Client: The target is a bacterial SMI1/KNR4 family protein.

Target sequence: MNKVELKQLLISSGVPKDLFSLDGGLPNESLCLNNADGIWEVYYSERGMKSQLQKFTSEEEACNYFYKNVLELLS

Starting nanobody: QLQLVETGGGLVKPGGSLRLSCVVSGFPVSDLQLAWVRQAPGKELEWVSTIIPKKGKTYYEDSVRGRFTISTDNAKNTLYLQMSSLKPEDTAVYYCARLELLLKYDGGGPPPWGQGTQVTVSS

The predicted pose of the binder on its target:
Amino acid sequence: MNKVELKQLLISSGVPKDLFSLDGGLPNESLCLNNADGIWEVYYSERGMKSQLQKFTSEEEACNYFYKNVLELLS
Amino acid sequence: QLQLVETGGGLVKPGGSLRLSCVVSGFPVSDLQLAWVRQAPGKELEWVSTIIPKKGKTYYEDSVRGRFTISTDNAKNTLYLQMSSLKPEDTAVYYCARLELLLKYDGGGPPPWGQGTQVTVSS
């Protein structure tokens, strides 16, 4: 899936918006998706720090990985 | 095994109130992330409200904010939706569901919610 599809799925499923960011940054206790110069990143942000950072060259791979991690967070 | 049973629906006039209940079995309600969703005849499923009991946080779709209140009672292991200022457009079958299972559901196989409870708002 792409980023637009991922956002629509999370919102329509009622996933709280303060649990995630699709625009990177260092929000409190949030799963984050970012694109830095063509490299996609997925990480958990807490206390101003990135943890469990993973990098992808594909938007689809990053968005699918992000989706899987949201499911794990909700399990 | 998780079981969810919705009750409390009925026929009510515009401006009226109802309280829906969702009795949870198999897990403590406080350990779950739970949502109310609804489906009007011939329409798609619509998210209504979410509660994260461990964080004490609640979330509402814009059209119900200020009219509906989601809550839990740990002693009764029950999720509630208190509805007030009801409108004809609130007419639907209401379901409670675990948020994870809503996110996974693609329309293939049995739905992750209970049988639902009918709410009808009519003059």
């Amino acid at each position: 899936m792409n980023k637009v599809e991922l956002k629509q799925l999370l919102i329509s499923s009622g996933v709280p918006k303060d649990l995630f960011s699709l625009d990177g940054g260092l929000p409190n206790e949030s799963l984050c998706l970012n694109n830095a110069d063509g490299i996609w990143e997925v990480y958990y942000s807490e206390r101003g720090m990135k943890s469990q950072l993973q990098k992808f060259t594909s938007e689809e791979e990053a968005c699918n990985y992000f989706y899987k991690n949201v499911l794990e967070l909700l399990s | 095994q998780l079981q969810l049973v919705e009750t409390g629906g009925g026929l009510v006039k515009p401006g009226g109130s109802l309280r829906l209940s969702c009795v949870v079995s198999g897990f403590p309600v406080s350990d779950l992330q739970l949502a109310w969703v609804r489906q009007a005849p011939g329409k798609e499923l619509e998210w209504v409200s979410t509660i994260i009991p461990k964080k004490g946080k609640t979330y509402y779709e814009d059209s119900v904010r200020g009219r509906f209140t989601i809550s839990t009672d740990n002693a009764k292991n029950t999720l509630y939706l208190q509805m007030s200022s009801l409108k004809p457009e609130d007419t639907a079958v209401y379901y409670c569901a675990r948020l994870e299972l809503l996110l996974k559901y693609d329309g293939g196989g049995p739905p992750p919610w209970g049988q639902g409870t009918q709410v009808t708002v009519s003059s």

Consultant: Every structure and binding outcome discussed here is computed rather than measured.

Client: Numbering sequentially along each chain, the first step makes binder changes Y59L in CDR2 and E100D in CDR3. What happens?

Consultant: Predicted affinity falls sharply. In the parent, Y59 rests against target P16 and hydrogen-bonds to target D18, while E100 touches target L74 and S75. Leucine lacks the hydroxyl and aspartate has less reach, so either change could be responsible.

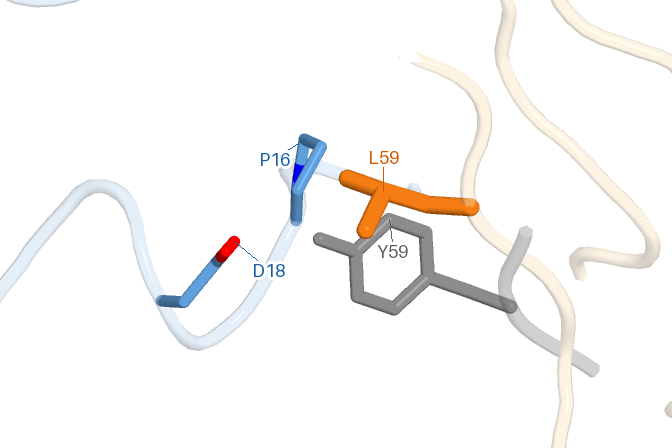
Y59L beside target P16 and D18, with the old side chain gray, the new one orange and target residues blue. Each close-up shows one of several predicted models, with close polar atoms joined by dashes; the text follows the consensus of the predictions, so the two can differ.

Client: What about L99Y with L103T, both in CDR3?

Consultant: The calculation strongly disfavors them. L99 contacts target G14 and L74, and L103 nestles among target L9, L10, S13, V15, Y67, V70 and L71. Tyrosine may crowd this largely hydrophobic surface, or threonine may underfill it.

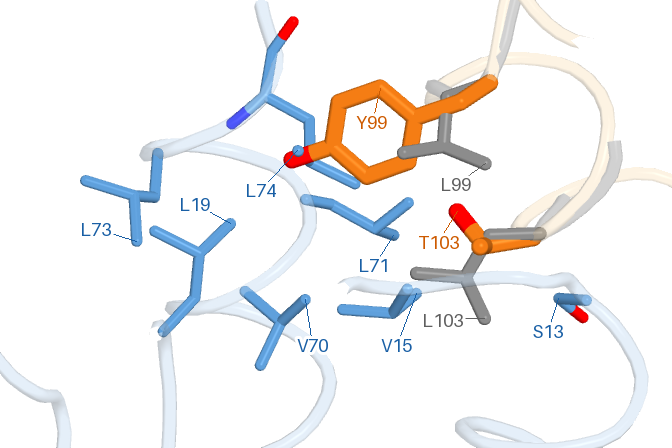
L99Y and L103T laid onto the parent's pose, near target V15, V70, L71 and L74.

Client: And K57I with Y59V, in CDR2?

Consultant: Predicted binding is much stronger, and this becomes the parent. The salt bridge and hydrogen bond to target D18 go, but both new side chains meet target P16, and I57 also touches D18. Binder W47 gains contact with target S13, and binder K55 with target L19. Compact nonpolar groups plausibly suit the proline ring, though neither change is isolated.

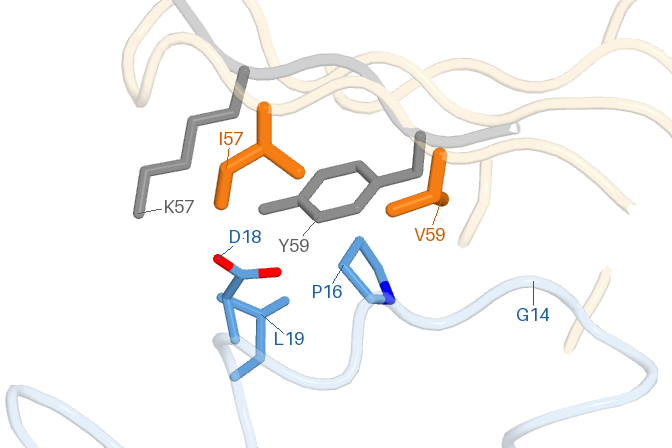
K57I and Y59V with target G14, P16, D18 and L19.

Client: How does L99G fare?

Consultant: Computed binding goes far down, with no reliable placement of the binder. Glycine removes the side chain next to target L74, probably leaving a gap and loosening CDR3.

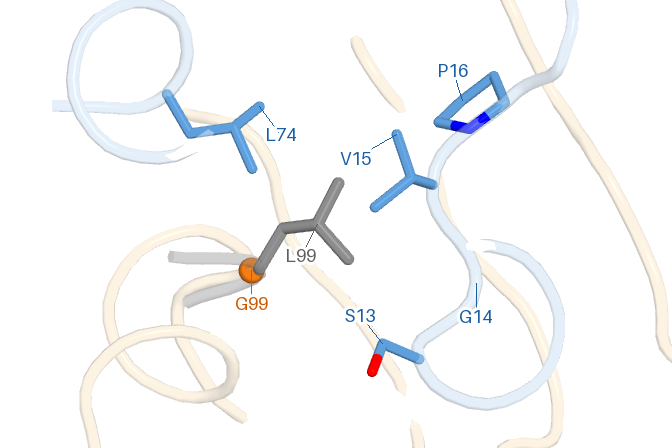
L99G on the parent's pose, near target G14, V15 and L74.

Client: What does K104D do in CDR3?

Consultant: It is far inferior by the score. K104 lies against target L71, presumably through its hydrocarbon stem. Aspartate would bring a negative charge and little nonpolar surface to that leucine.

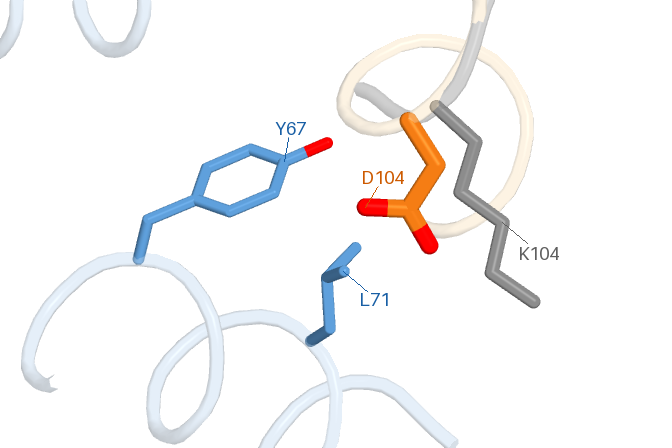
K104D on the parent's pose, beside target Y67 and L71.

Client: Back in CDR2, K55W?

Consultant: Predicted affinity falls steeply. K55 both touches target L19 and forms a salt bridge with target E29. Tryptophan cannot keep that charge pairing, and its bulk may fit poorly.

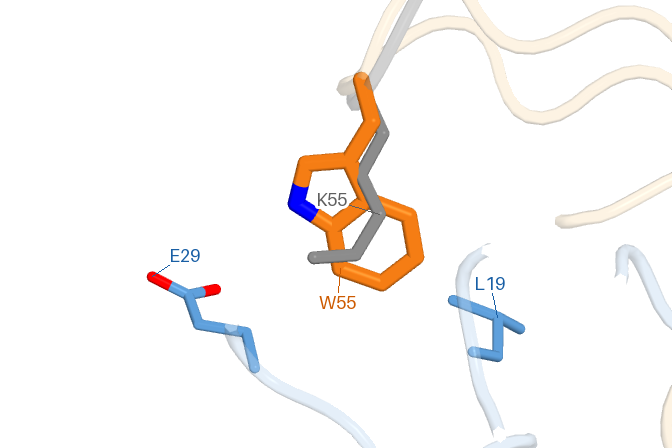
K55W on the parent's pose, with target L19 and E29.

Client: Suppose T50V and K55Y come together in that loop.

Consultant: Predicted binding is weaker, and the binder sits differently. In the parent, T50 hydrogen-bonds to the backbone of target G14 and touches P16. V50, lacking a hydroxyl, only grazes target L71, while Y55 meets target M1 and L9 instead of L19 and E29. Losing these polar anchors may explain the move.

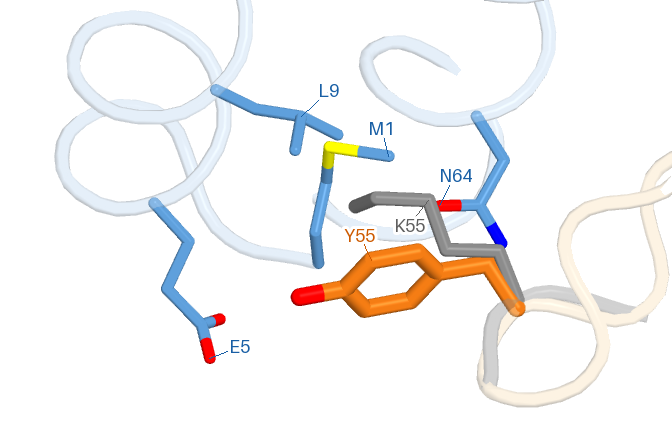
K55Y near target M1 and L9, with the old binder laid onto the new pose.

Client: What comes of pairing L99G with L103S?

Consultant: The pair is heavily disfavored by the calculation. It removes both leucines facing the target helix that carries V70, L71 and L74. L99G is already very costly alone, so serine's share is unclear.

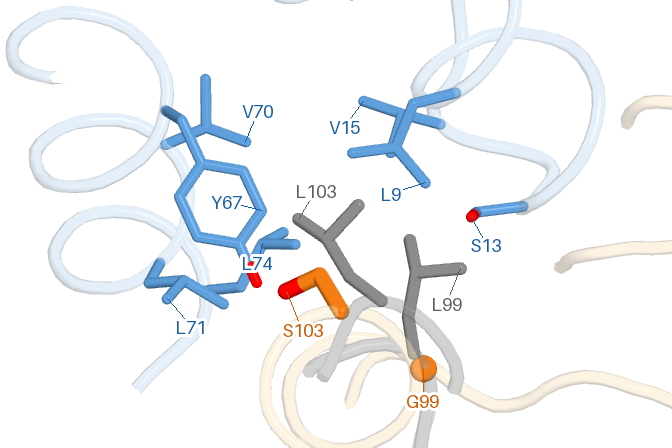
L99G and L103S on the parent's pose, near target L9, V70, L71 and L74.

Client: And K55Y by itself?

Consultant: Computed binding drops a long way, leaving no dependable pose. Like tryptophan, tyrosine cannot form the salt bridge to target E29, which suggests that a flexible, positive side chain matters here.

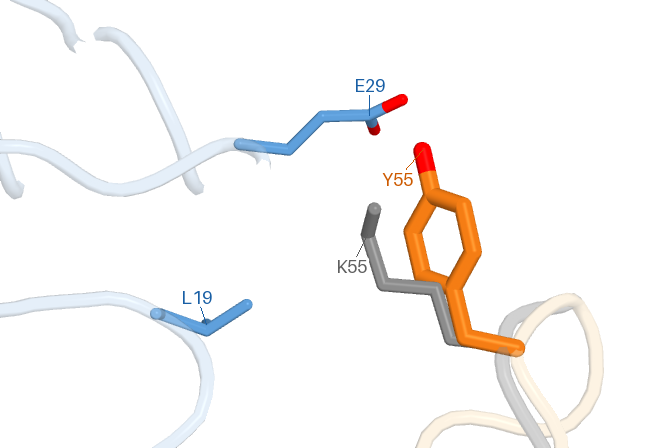
K55Y on the parent's pose, beside target L19 and E29.

Client: Where does L103F land?

Consultant: Far below the parent by the score. Phenylalanine is still hydrophobic, but its rigid ring may not fit where leucine tucks between target L9, V15, Y67, V70 and L71. Shape appears to count too.

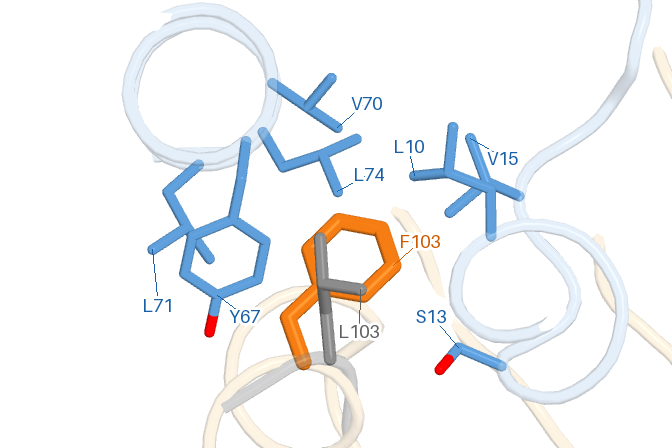
L103F on the parent's pose, among target V15, Y67, V70 and L71.

Client: The next step combines I57L and K104V.

Consultant: Predicted affinity falls. L57 keeps target D18 but loses P16. V104 still touches target L71, yet neighboring binder L103 loses target L9, Y67 and V70. Poorer packing in either loop could account for it.

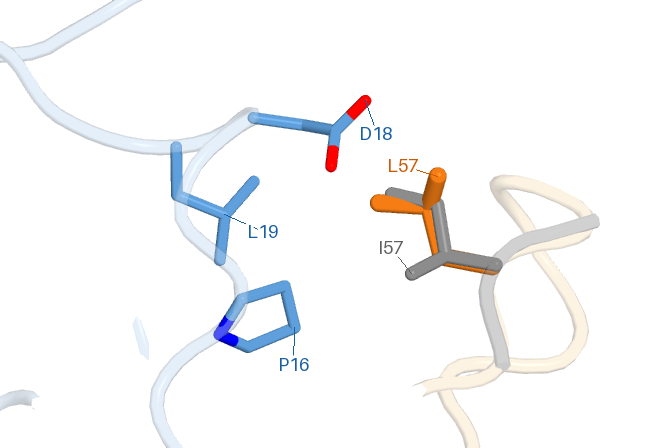
I57L with target P16, D18 and L19.

Client: What about K104I alone?

Consultant: Computed binding is essentially unchanged, so the parent keeps lysine. Isoleucine preserves the contact with target L71, suggesting that nonpolar surface matters more here than positive charge. Binder L103 loses target Y67 and V70 without evident cost, which the contacts do not explain.

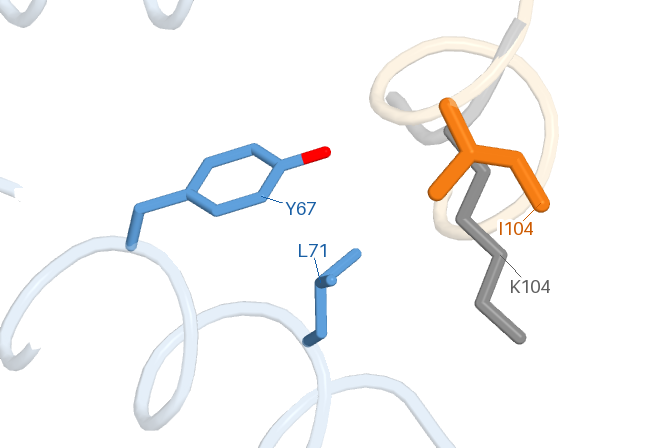
K104I beside target Y67 and L71.

Client: How about Q33I in CDR1, together with L103S?

Consultant: Predicted binding is much weaker. Q33 only brushes target L74, whereas L103 fills a hydrophobic patch that small, polar serine would cover poorly. That makes L103S the likelier cause, though this step cannot separate them.

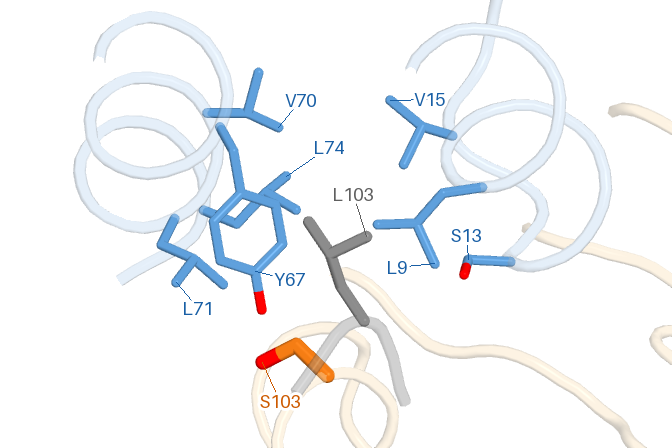
L103S on the parent's pose, near target L9, V15, Y67 and V70.

Client: One position over, L102H?

Consultant: The calculation disfavors it by a wide margin. L102 leans on target S13, and a polar ring might disturb that contact or the shape of CDR3. So modest a contact does not fully explain the loss.

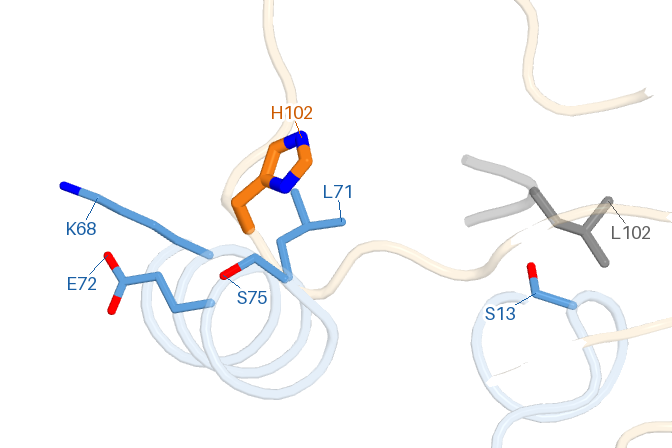
L102H on the parent's pose, with target S13, L71 and E72.

Client: What happens with K55R?

Consultant: Predicted affinity rises, and the change is carried forward. Arginine keeps the salt bridge to target E29 and adds a hydrogen bond to that residue's backbone. Its longer reach and extra donors seem to suit this target loop.

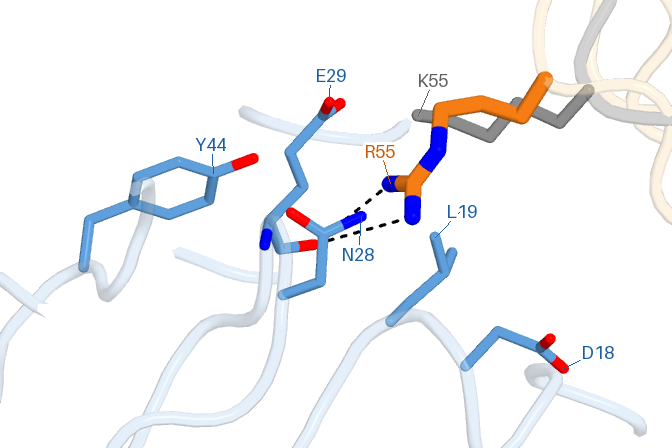
K55R with target L19, N28, E29 and Y44.

Client: And D106Y, in CDR3?

Consultant: Computed binding goes up, making this the parent. D106 has no consistent partner, whereas tyrosine lies against target S12 and S13. Covering more of that helix probably outweighs binder L103's lost contact with target V15.

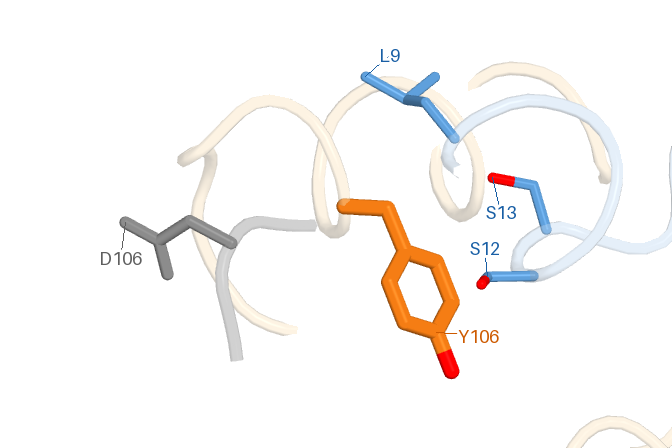
D106Y near target L9, S12 and S13, with the old binder laid onto the new pose.

Client: How does L99W compare?

Consultant: It is far inferior by the score, with no trustworthy pose. L99 now sits against target V15 and L74, where tryptophan is probably too large. Together with the glycine result, this points to a medium-sized space.

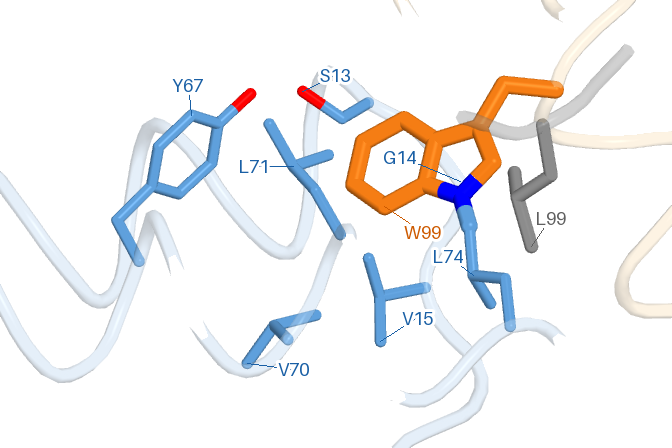
L99W with target G14, V15, V70 and L74.

Client: And L103Y?

Consultant: Predicted affinity falls greatly, and the pose shifts. Tyrosine touches target M1 and Y67, giving up L9, L10, S13, V70 and L71. Binder T50's hydrogen bond moves from target G14 to S13, and binder T50 and I52 both leave target P16. New contacts, including binder Q33's hydrogen bond to the target L71 backbone, apparently cannot compensate.

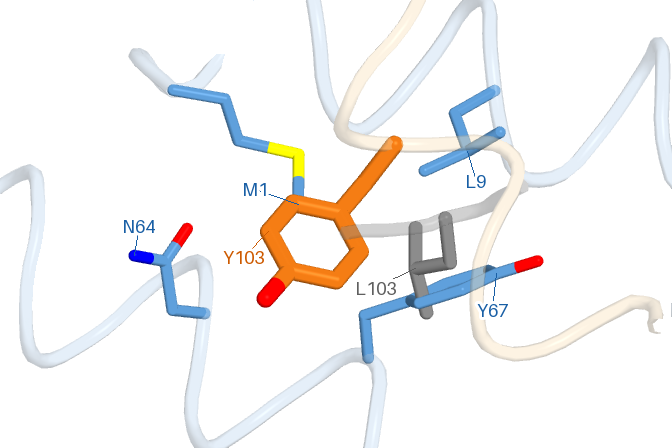
L103Y near target M1, L9 and Y67, with the old binder laid onto the new pose.

Client: Which design ranks best overall?

Consultant: The one carrying K55R, K57I, Y59V and D106Y. Its predicted binding is much stronger than the starting design's, and its interface is modelled with confidence.

Final sequence: QLQLVETGGGLVKPGGSLRLSCVVSGFPVSDLQLAWVRQAPGKELEWVSTIIPKRGITVYEDSVRGRFTISTDNAKNTLYLQMSSLKPEDTAVYYCARLELLLKYYGGGPPPWGQGTQVTVSS

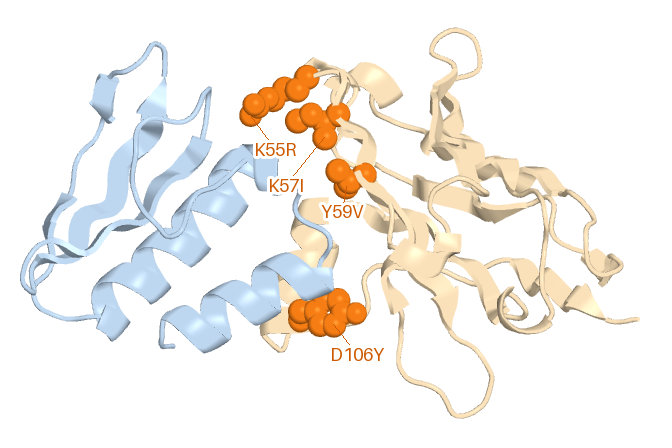
The final complex, with the target pale blue, the binder pale orange and side chains that differ from the start as orange spheres.

Client: So what does this target want from a binder?

Consultant: In CDR3, the predictions favor leucine at 103, between the target helices bearing L9 and V70, and at 99, against target V15 and L74. Around these, they favor L102 and Y106 over target S13, and lysine or isoleucine at 104 beside target L71.

In CDR2, they favor I57 and V59 together around target P16, and a positive residue at 55, preferably arginine, facing target E29. The best design also keeps T50's hydrogen bond to the target G14 backbone, with binder W47 and I52 packing nearby.

They disfavor aromatic rings at 55, 99 and 103, glycine at 99, histidine at 102 and aspartate at 104. Small polar residues at 103 also look unfavorable, although they appear only alongside other changes.